A minibinder for an Odoribacter sigma-70 factor

A helical surface that mixes hydrocarbon with charge poses two problems at once: a partner must cover the nonpolar side chains without stranding charged groups away from water. The site considered here, on the RNA polymerase sigma-70 factor of Odoribacter, is such a surface, with leucines, isoleucines and phenylalanines lying among basic and acidic residues.

Target sequence: MTFFEGLYRDYFTRTLFFAQQYLPDPEEAREIAQETFVTLWEKRTEIRPDLSVQAFILTIAKHKCLNVLRKKIAEQKYSDSLTARETMANYLALSDETFDTVQMQELEQLIGQALSELPEKTRIIYKMSRDQEMTYEEIAQEIDLSVKSVEYHMTKALAHMRYKLKDYLILLCFGLIPLLT

The starting binder has 70 residues and meets the target mainly through two helices: MIFDDDDDEEIIVELAKIFKRAFIKAIDSVSDDDDDDDGDLIIYYKLKKYLFFFRYLIFYVTGDDDFFFR

Predicted structure:
């Protein structure tokens, strides 16, 4: 398996998830995720394994989503539907530098550090569930464990991730307070 | 603290409820009024941005991200 094939396996699902947050049409979101990896292949010599590769990938995906959203805004300029408002809100959210590439890089570094602290077997099982979208039954078959053993590893991984990420989640809620008052 | 995941899970569940209520309230606010100004749109897109980062992190700490929106 090549380094690039490993990146695709590990990051495609998260890239698709990102695109789906801003492009409600599932086929458009999938196309953008696929095009992101075509562009990633073209830029493969610029990839640094010691830096947040996910942030680099999401920067590519962000630019592609913005292009789609710009076109939709132009197409919807005479509409005041919830779809047109959602399109504009998604465009503004992606354009806003408040949550820029640097913040995404910091977040991905925190996630990467938390994952590196897991025992190797637990980390592999967690990534199969989260990154490859495998059911626990599929994971159990792939690595020759019982479903109960897979559940045990996932319980441990999720508890660790909660512990490591809870403060950041709390900080996001503090950012929410001014918007509601 | 690292030995008591039940407290961490409860904190995350309560944060998710707060985000869900805030987002529903903001959608209702925007969809109810035809004389909306730039302030409502600005609040809506900023909420979308915070929601993205929250859901992105929640993906890593739960097995079910549907928990937040249906």
């Amino acid at each position: 398996m090549t380094f690039f094939e490993g990146l695709y396996r590990d990051y495609f699902t998260r890239t698709l998830f990102f695109a789906q947050q801003y492009l409600p049409d599932p086929e458009e979101a999938r196309e953008i995720a696929q095009e992101t990896f075509v562009t990633l292949w073209e830029k493969r010599t610029e990839i640094r394994p010691d830096l947040s590769v996910q942030a680099f990938i999401l920067t590519i995906a962000k630019h592609k989503c913005l292009n789609v959203l710009r076109k939709k805004i132009a197409e919807q300029k005479y509409s005041d539907s919830l779809t047109a408002r959602e399109t504009m809100a998604n465009y503004l959210a992606l354009s806003d530098e408040t949550f820029d590439t640097v913040q995404m890089q910091e977040l991905e570094q925190l996630i990467g550090q938390a994952l590196s602290e897991l025992p190797e077997k637990t980390r592999i099982i967690y990534k199969m569930s989260r990154d490859q979208e495998m059911t626990y039954e599929e994971i159990a078959q792939e690595i020759d464990l019982s479903v109960k053993s897979v559940e045990y590893h996932m319980t441990k991984a999720l508890a660790h991730m909660r512990y490591k990420l809870k403060d950041y989640l709390i900080l996001l809620c503090f950012g929410l307070i001014p918007l509601l008052t | 603290m690292i030995f008591d995941d039940d407290d961490d899970e409860e904190i995350i569940v309560e944060l998710a409820k707060i985000f869900k209520r805030a987002f529903i309230k903001a959608i209702d606010s925007v969809s109810d009024d035809d004389d909306d100004d730039d302030g409502d749109l600005i609040i809506y897109y900023k909420l979308k941005k915070y929601l993205f980062f929250f859901r992105y992190l929640i993906f890593y700490v739960t097995g079910d991200d549907d928990f937040f929106f249906r």

All structures and binding effects described here are predicted by computation, not measured. Each mutant is made from the incumbent, the best design so far, and compared with it. Substitutions are always in the binder.

Asp8→Glu + Val61→Met ranks level with the starting design, which remains the incumbent. In the binder's first helix, Glu8 loses the salt bridge that aspartate makes with target Lys166. In the second, Met61 gives up target Met161 but reaches Lys166 and Leu169. The loss and gain may cancel, or both may matter little.

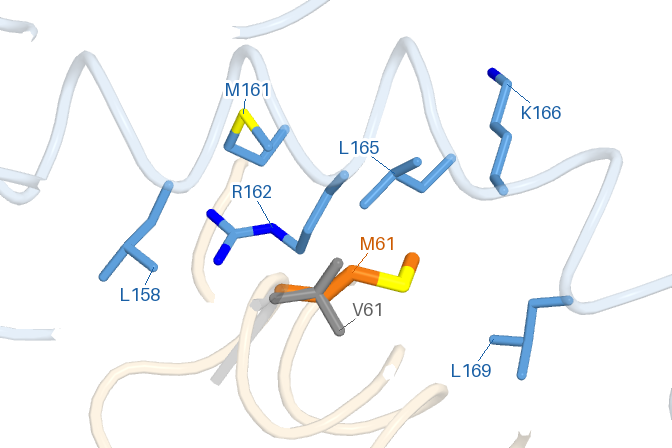
Val61→Met beside target Met161, Arg162, Leu165, Lys166 and Leu169, with the old side chain gray, the new one orange and the target's residues blue. Only one of the repeated predictions is pictured each time, with dashes for its possible hydrogen bonds; only those that persist from model to model count as bonds in the text.

With Tyr60→Met + Gly63→Glu, computed binding goes down. Met60 stays against target Ile111 and Tyr126 but lacks the tyrosine's hydrogen bond to target Arg14. In the following loop, Glu63 brings a charged side chain against target Leu158. Either change could be costly.

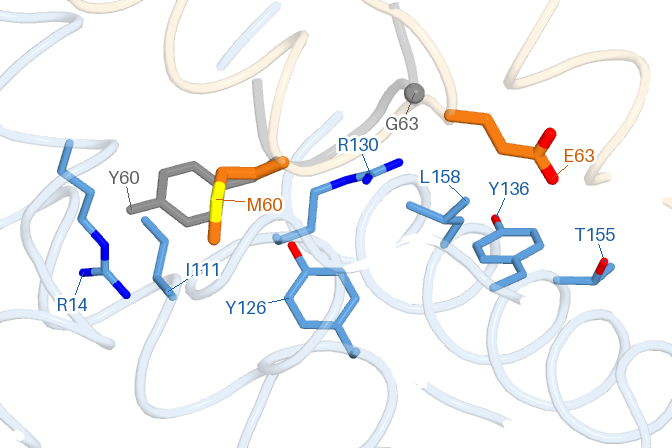
Tyr60→Met + Gly63→Glu among target Arg14, Ile111, Tyr126, Arg130 and Leu158.

Glu9→Val + Tyr60→Arg is computed to be unfavorable. It removes a glutamate that lies against target Arg162 and puts a positive charge where tyrosine meets target Arg14. Poorer electrostatics is plausible, but the complex cannot be modelled reliably, so the new contacts are unknown.

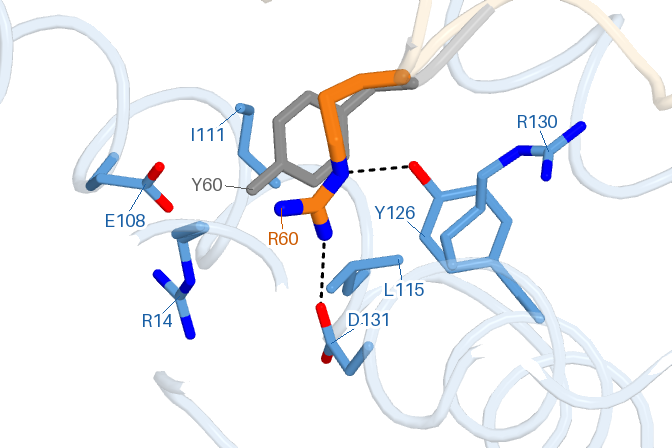
Tyr60→Arg with target Arg14, Glu108, Ile111, Tyr126 and Asp131.

Asp8→Asn + Ile11→Glu is predicted to be tolerated, without gain, and is not retained. Asn8 holds target Lys166 by a hydrogen bond, while Glu11 takes over the salt bridge and abandons the isoleucine's contact with target Ile170. The lysine apparently accepts an acidic partner from either turn of the helix.

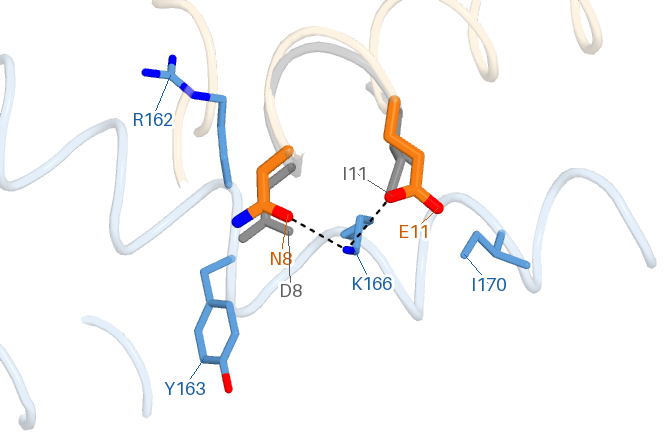
Asp8→Asn + Ile11→Glu near target Lys166 and Ile170.

Leu57→Ala + Val61→Met ranks higher and becomes the incumbent. Binder Leu57 touches target Leu107, Leu165, Tyr168 and Leu169, whereas alanine keeps only Leu107. One turn along, Met61 lies against target Leu165 and extends to Lys166 and Leu169. Since methionine brings no gain in the earlier pairing, the smaller neighbor may give it room to settle, although neither substitution is tested alone.

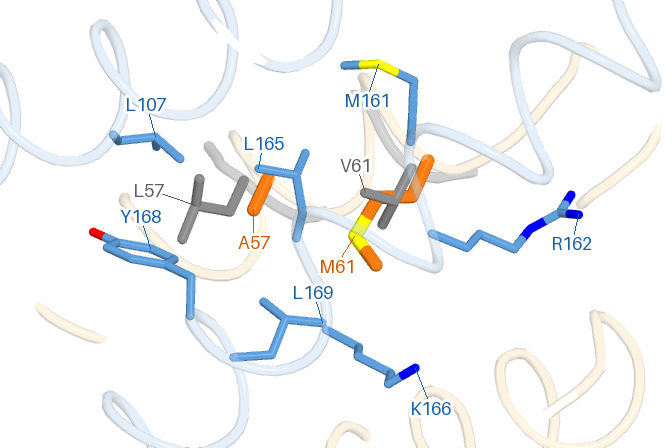
Leu57→Ala + Val61→Met among target Leu107, Leu165, Tyr168 and Leu169.

Ala22→Leu is predicted to be advantageous and is carried forward. On the first helix, alanine reaches only target Leu180, while leucine rests on Cys173 and Leu176, and binder Lys25 picks up the Leu180 contact. This gain belongs to a single substitution, probably because the larger branched side chain fills nonpolar space between the helices.

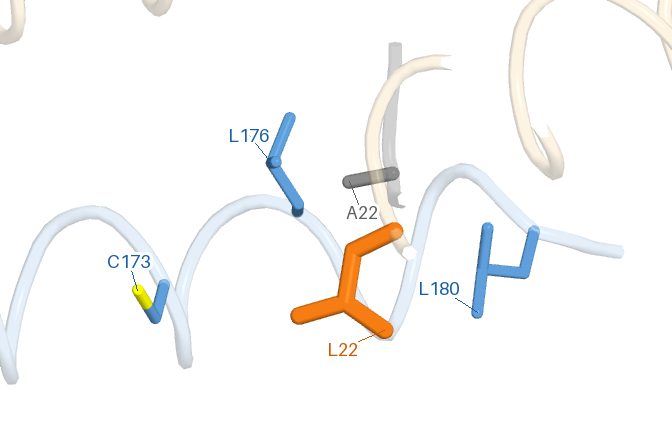
Ala22→Leu beside target Cys173, Leu176 and Leu180, with the old binder laid onto the new pose.

For Leu22→Met + Arg55→Met, computed binding goes down sharply. Met22 leaves target Cys173 and Leu176 for Leu180, and Met55 meets target Phe17, which arginine only grazes. The salt bridge from binder Asp8 to target Lys166 also disappears, along with contacts made by binder Glu9 and Ile12, suggesting that the first helix is unseated.

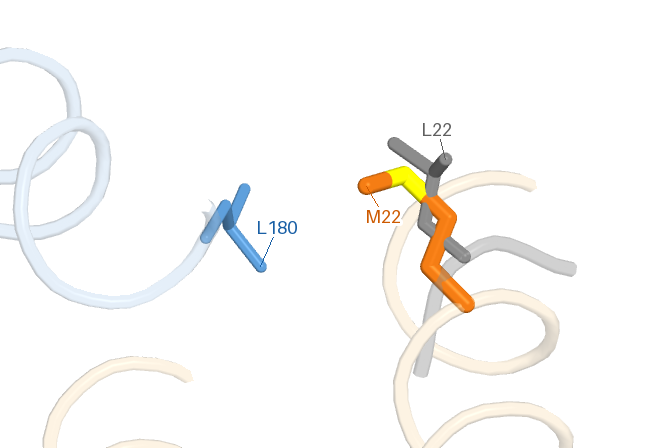
Leu22→Met beside target Leu180, with the old binder laid onto the new pose.

Phe19→Leu + Asp64→Ser ranks far lower. The binder's phenylalanine spans target Leu172, Cys173 and Leu176, but leucine scarcely reaches even Leu176. In the loop, Ser64 cannot keep the salt bridge to target Arg130. Nonpolar coverage and a charge pair are lost together, so their costs cannot be separated.

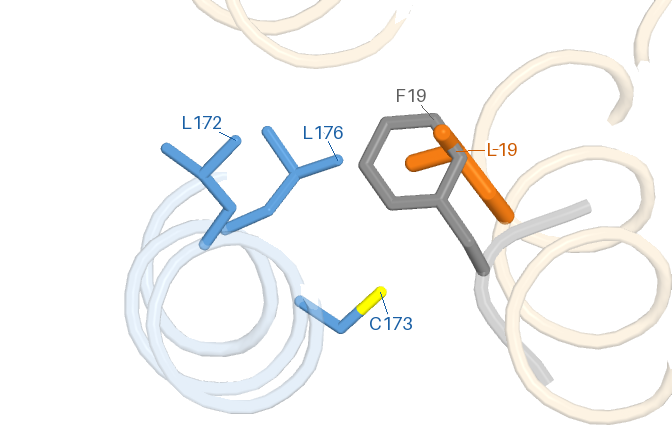
Phe19→Leu opposite target Leu172, Cys173 and Leu176.

Tyr50→Thr + Met61→Phe is predicted to be severely damaging. From the second helix, Tyr50 covers target Phe99, Leu172, Gly175, Leu176 and Leu179 and hydrogen-bonds to the Gly175 backbone. Threonine retains only Leu176. Phe61 turns from target Arg162 and Leu169 toward Ile111 and Tyr126. The mutant may leave a gap at one position while fitting a rigid ring poorly at the other.

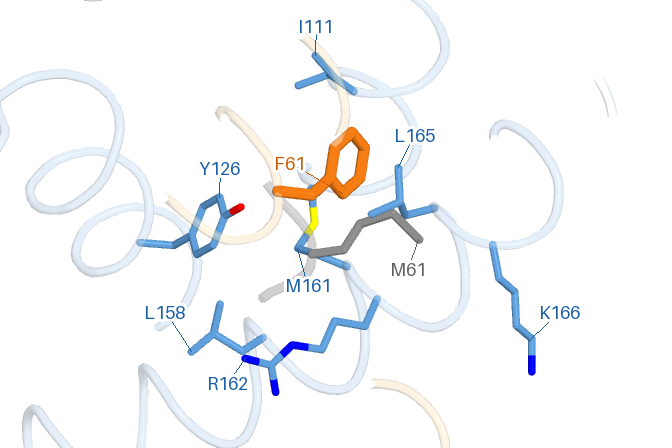
Met61→Phe among target Ile111, Tyr126, Met161, Arg162 and Leu165.

Leu15→Met + Asp64→Pro ranks lower. Met15 keeps target Ile170 but exchanges Leu169 for Cys173. Pro64 touches target Tyr136 and forfeits the Arg130 salt bridge. That bridge is missing from both mutants at position 64, which hints at its value without establishing it.

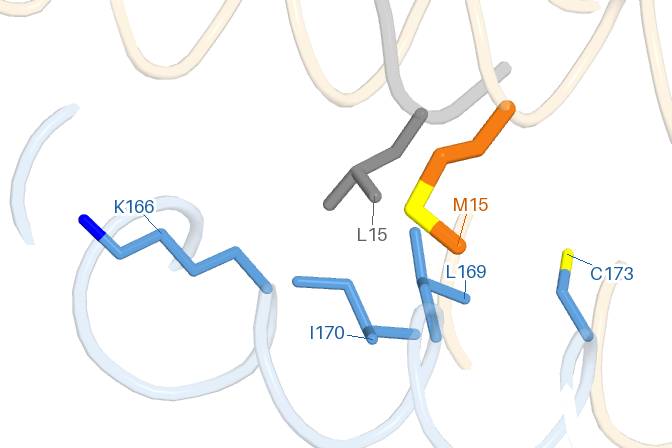
Leu15→Met near target Leu169, Ile170 and Cys173.

With Ser29→Lys + Tyr60→Lys, computed binding goes up, and both substitutions join the incumbent. Where serine merely brushes target Leu180, Lys29 lies against it and hydrogen-bonds to the backbone of Leu180 and Thr181. Lys60 loses the tyrosine's hydrogen bond to target Arg14, but keeps the Ile111 contact and the backbone bond to Tyr126, and turns a hydrogen bond with Asp131 into a salt bridge. A hydrocarbon stem with a charged tip seems to suit both mixed surroundings, though either lysine could supply the gain.

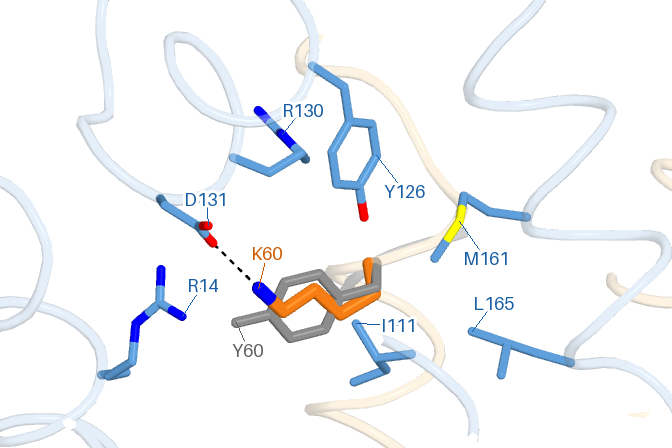
Tyr60→Lys among target Arg14, Ile111, Tyr126 and Asp131.

Ile12→Leu + Tyr45→Lys leaves computed binding essentially unchanged, and the incumbent stands. Leu12 keeps target Arg162 and Leu169 but loses Lys166. Lys45 preserves the contact with target Ala93 and adds a salt bridge and a backbone hydrogen bond to Asp96. Elsewhere, binder Asp64 loses its bridge to target Arg130, perhaps offsetting the new pair.

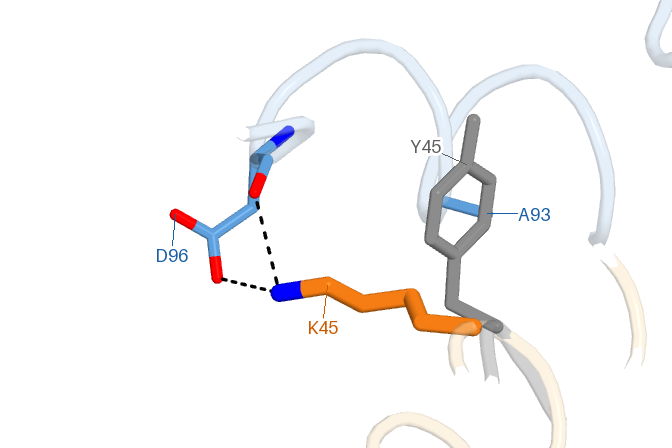
Tyr45→Lys beside target Ala93 and Asp96, with the old binder laid onto the new pose.

Phe3→Asp + Phe52→Trp is computed to be unfavorable. Binder position 3, in a loop, has no lasting target contact in either form. Trp52 touches target Phe17, Phe18, Gln21 and Met104, as phenylalanine does, and adds a hydrogen bond to the Phe17 backbone. These contacts do not explain the decline.

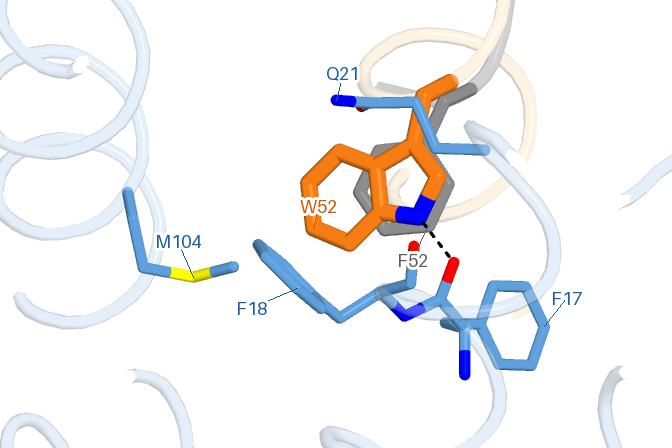
Phe52→Trp among target Phe17, Phe18, Gln21 and Met104.

Leu15→Asn is predicted to be damaging. Leucine sits against target Leu169 and Ile170, whereas the polar asparagine only skims them. With no accompanying substitution, this is direct evidence that the position matters, most likely through its hydrophobic packing.

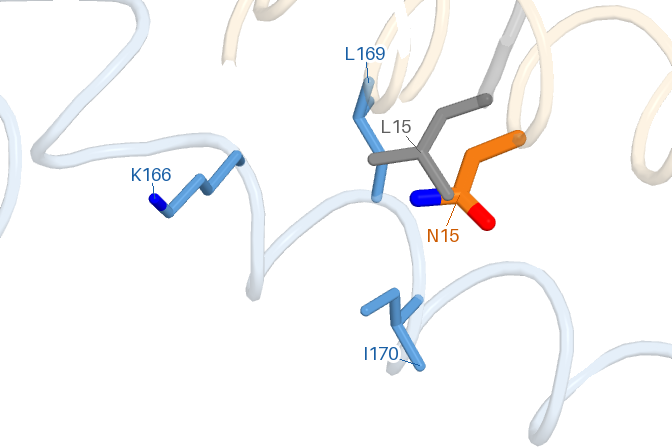
Leu15→Asn near target Lys166, Leu169 and Ile170.

Phe3→Asp + Leu22→Thr ranks lower. Asp3 again finds no stable partner, and the shorter Thr22 keeps target Leu176 but trades Cys173 for Leu180. A poorer fit at position 22 is plausible, but Phe3→Asp also appears in another lower-ranking mutant and may carry its own cost.

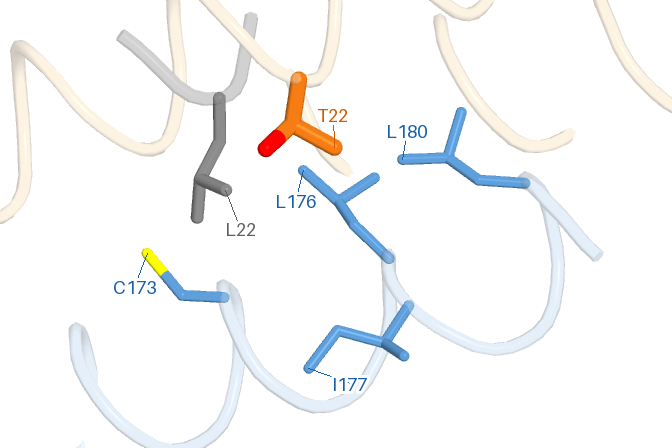
Leu22→Thr beside target Cys173, Leu176 and Leu180.

With Asp8→Thr + Met61→Glu, computed binding goes down steeply. The mutant removes the acidic partner of target Lys166 and introduces a carboxylate where methionine lies among target Met161, Leu165 and Leu169. Burying that charge should be expensive, but no dependable model of the complex emerges to support this explanation.

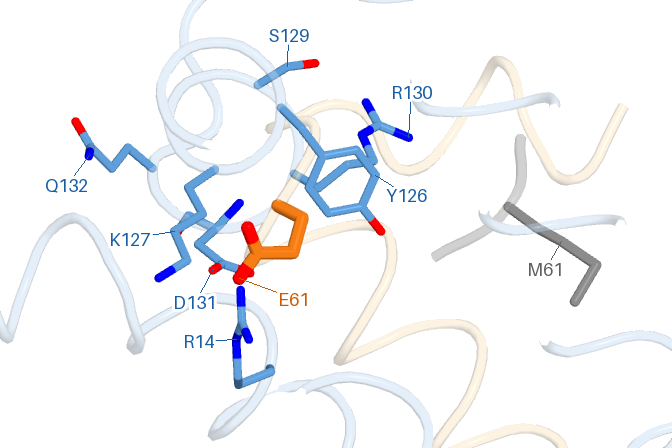
Met61→Glu with target Arg14, Tyr126, Arg130 and Asp131, the mutant being laid onto the earlier design's pose.

The best design overall carries Ala22→Leu + Ser29→Lys + Leu57→Ala + Tyr60→Lys + Val61→Met. It ranks far higher than the starting binder, and its interface is predicted with confidence.

Final sequence: MIFDDDDDEEIIVELAKIFKRLFIKAIDKVSDDDDDDDGDLIIYYKLKKYLFFFRYAIFKMTGDDDFFFR

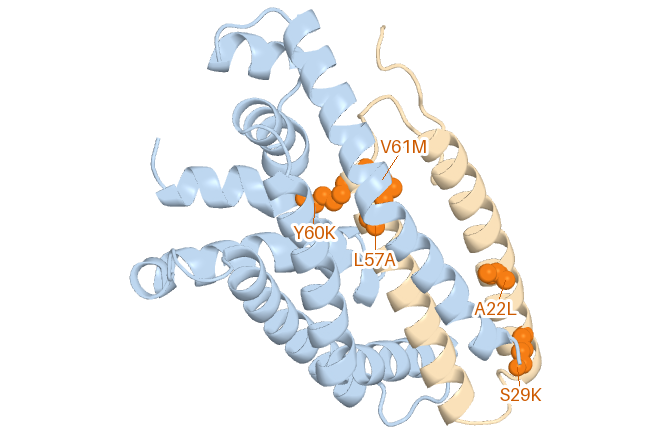
The whole final complex, with the target pale blue, the binder pale orange and the side chains that differ from the start shown as orange spheres.

The predictions favor a binder that closely covers the target's nonpolar stretch from Leu165 to Leu180. The clearest evidence is for leucine at binder positions 15 and 22. Paired substitutions also support aromatic rings at 19 and 50, and a flexible methionine at 61 beside a small residue at 57. Binder Phe52, Phe53 and Phe54 complete the modelled core, though the latter two are untested.

Around that core, the favored arrangement matches polar partners: an acid at binder position 8 or 11 for target Lys166, aspartate at 64 for target Arg130, lysine at 60 for target Asp131, and lysine at 29 for the backbone at the target's end. The predictions argue against shrinking the rings at 19 and 50, placing polar residues at 15, 22 or 61, or adding bulk at 52 and 61 with larger rings. They also caution against treating similar side chains as interchangeable, since the mutants containing methionine at 15 or 22, or arginine at 60, all rank lower.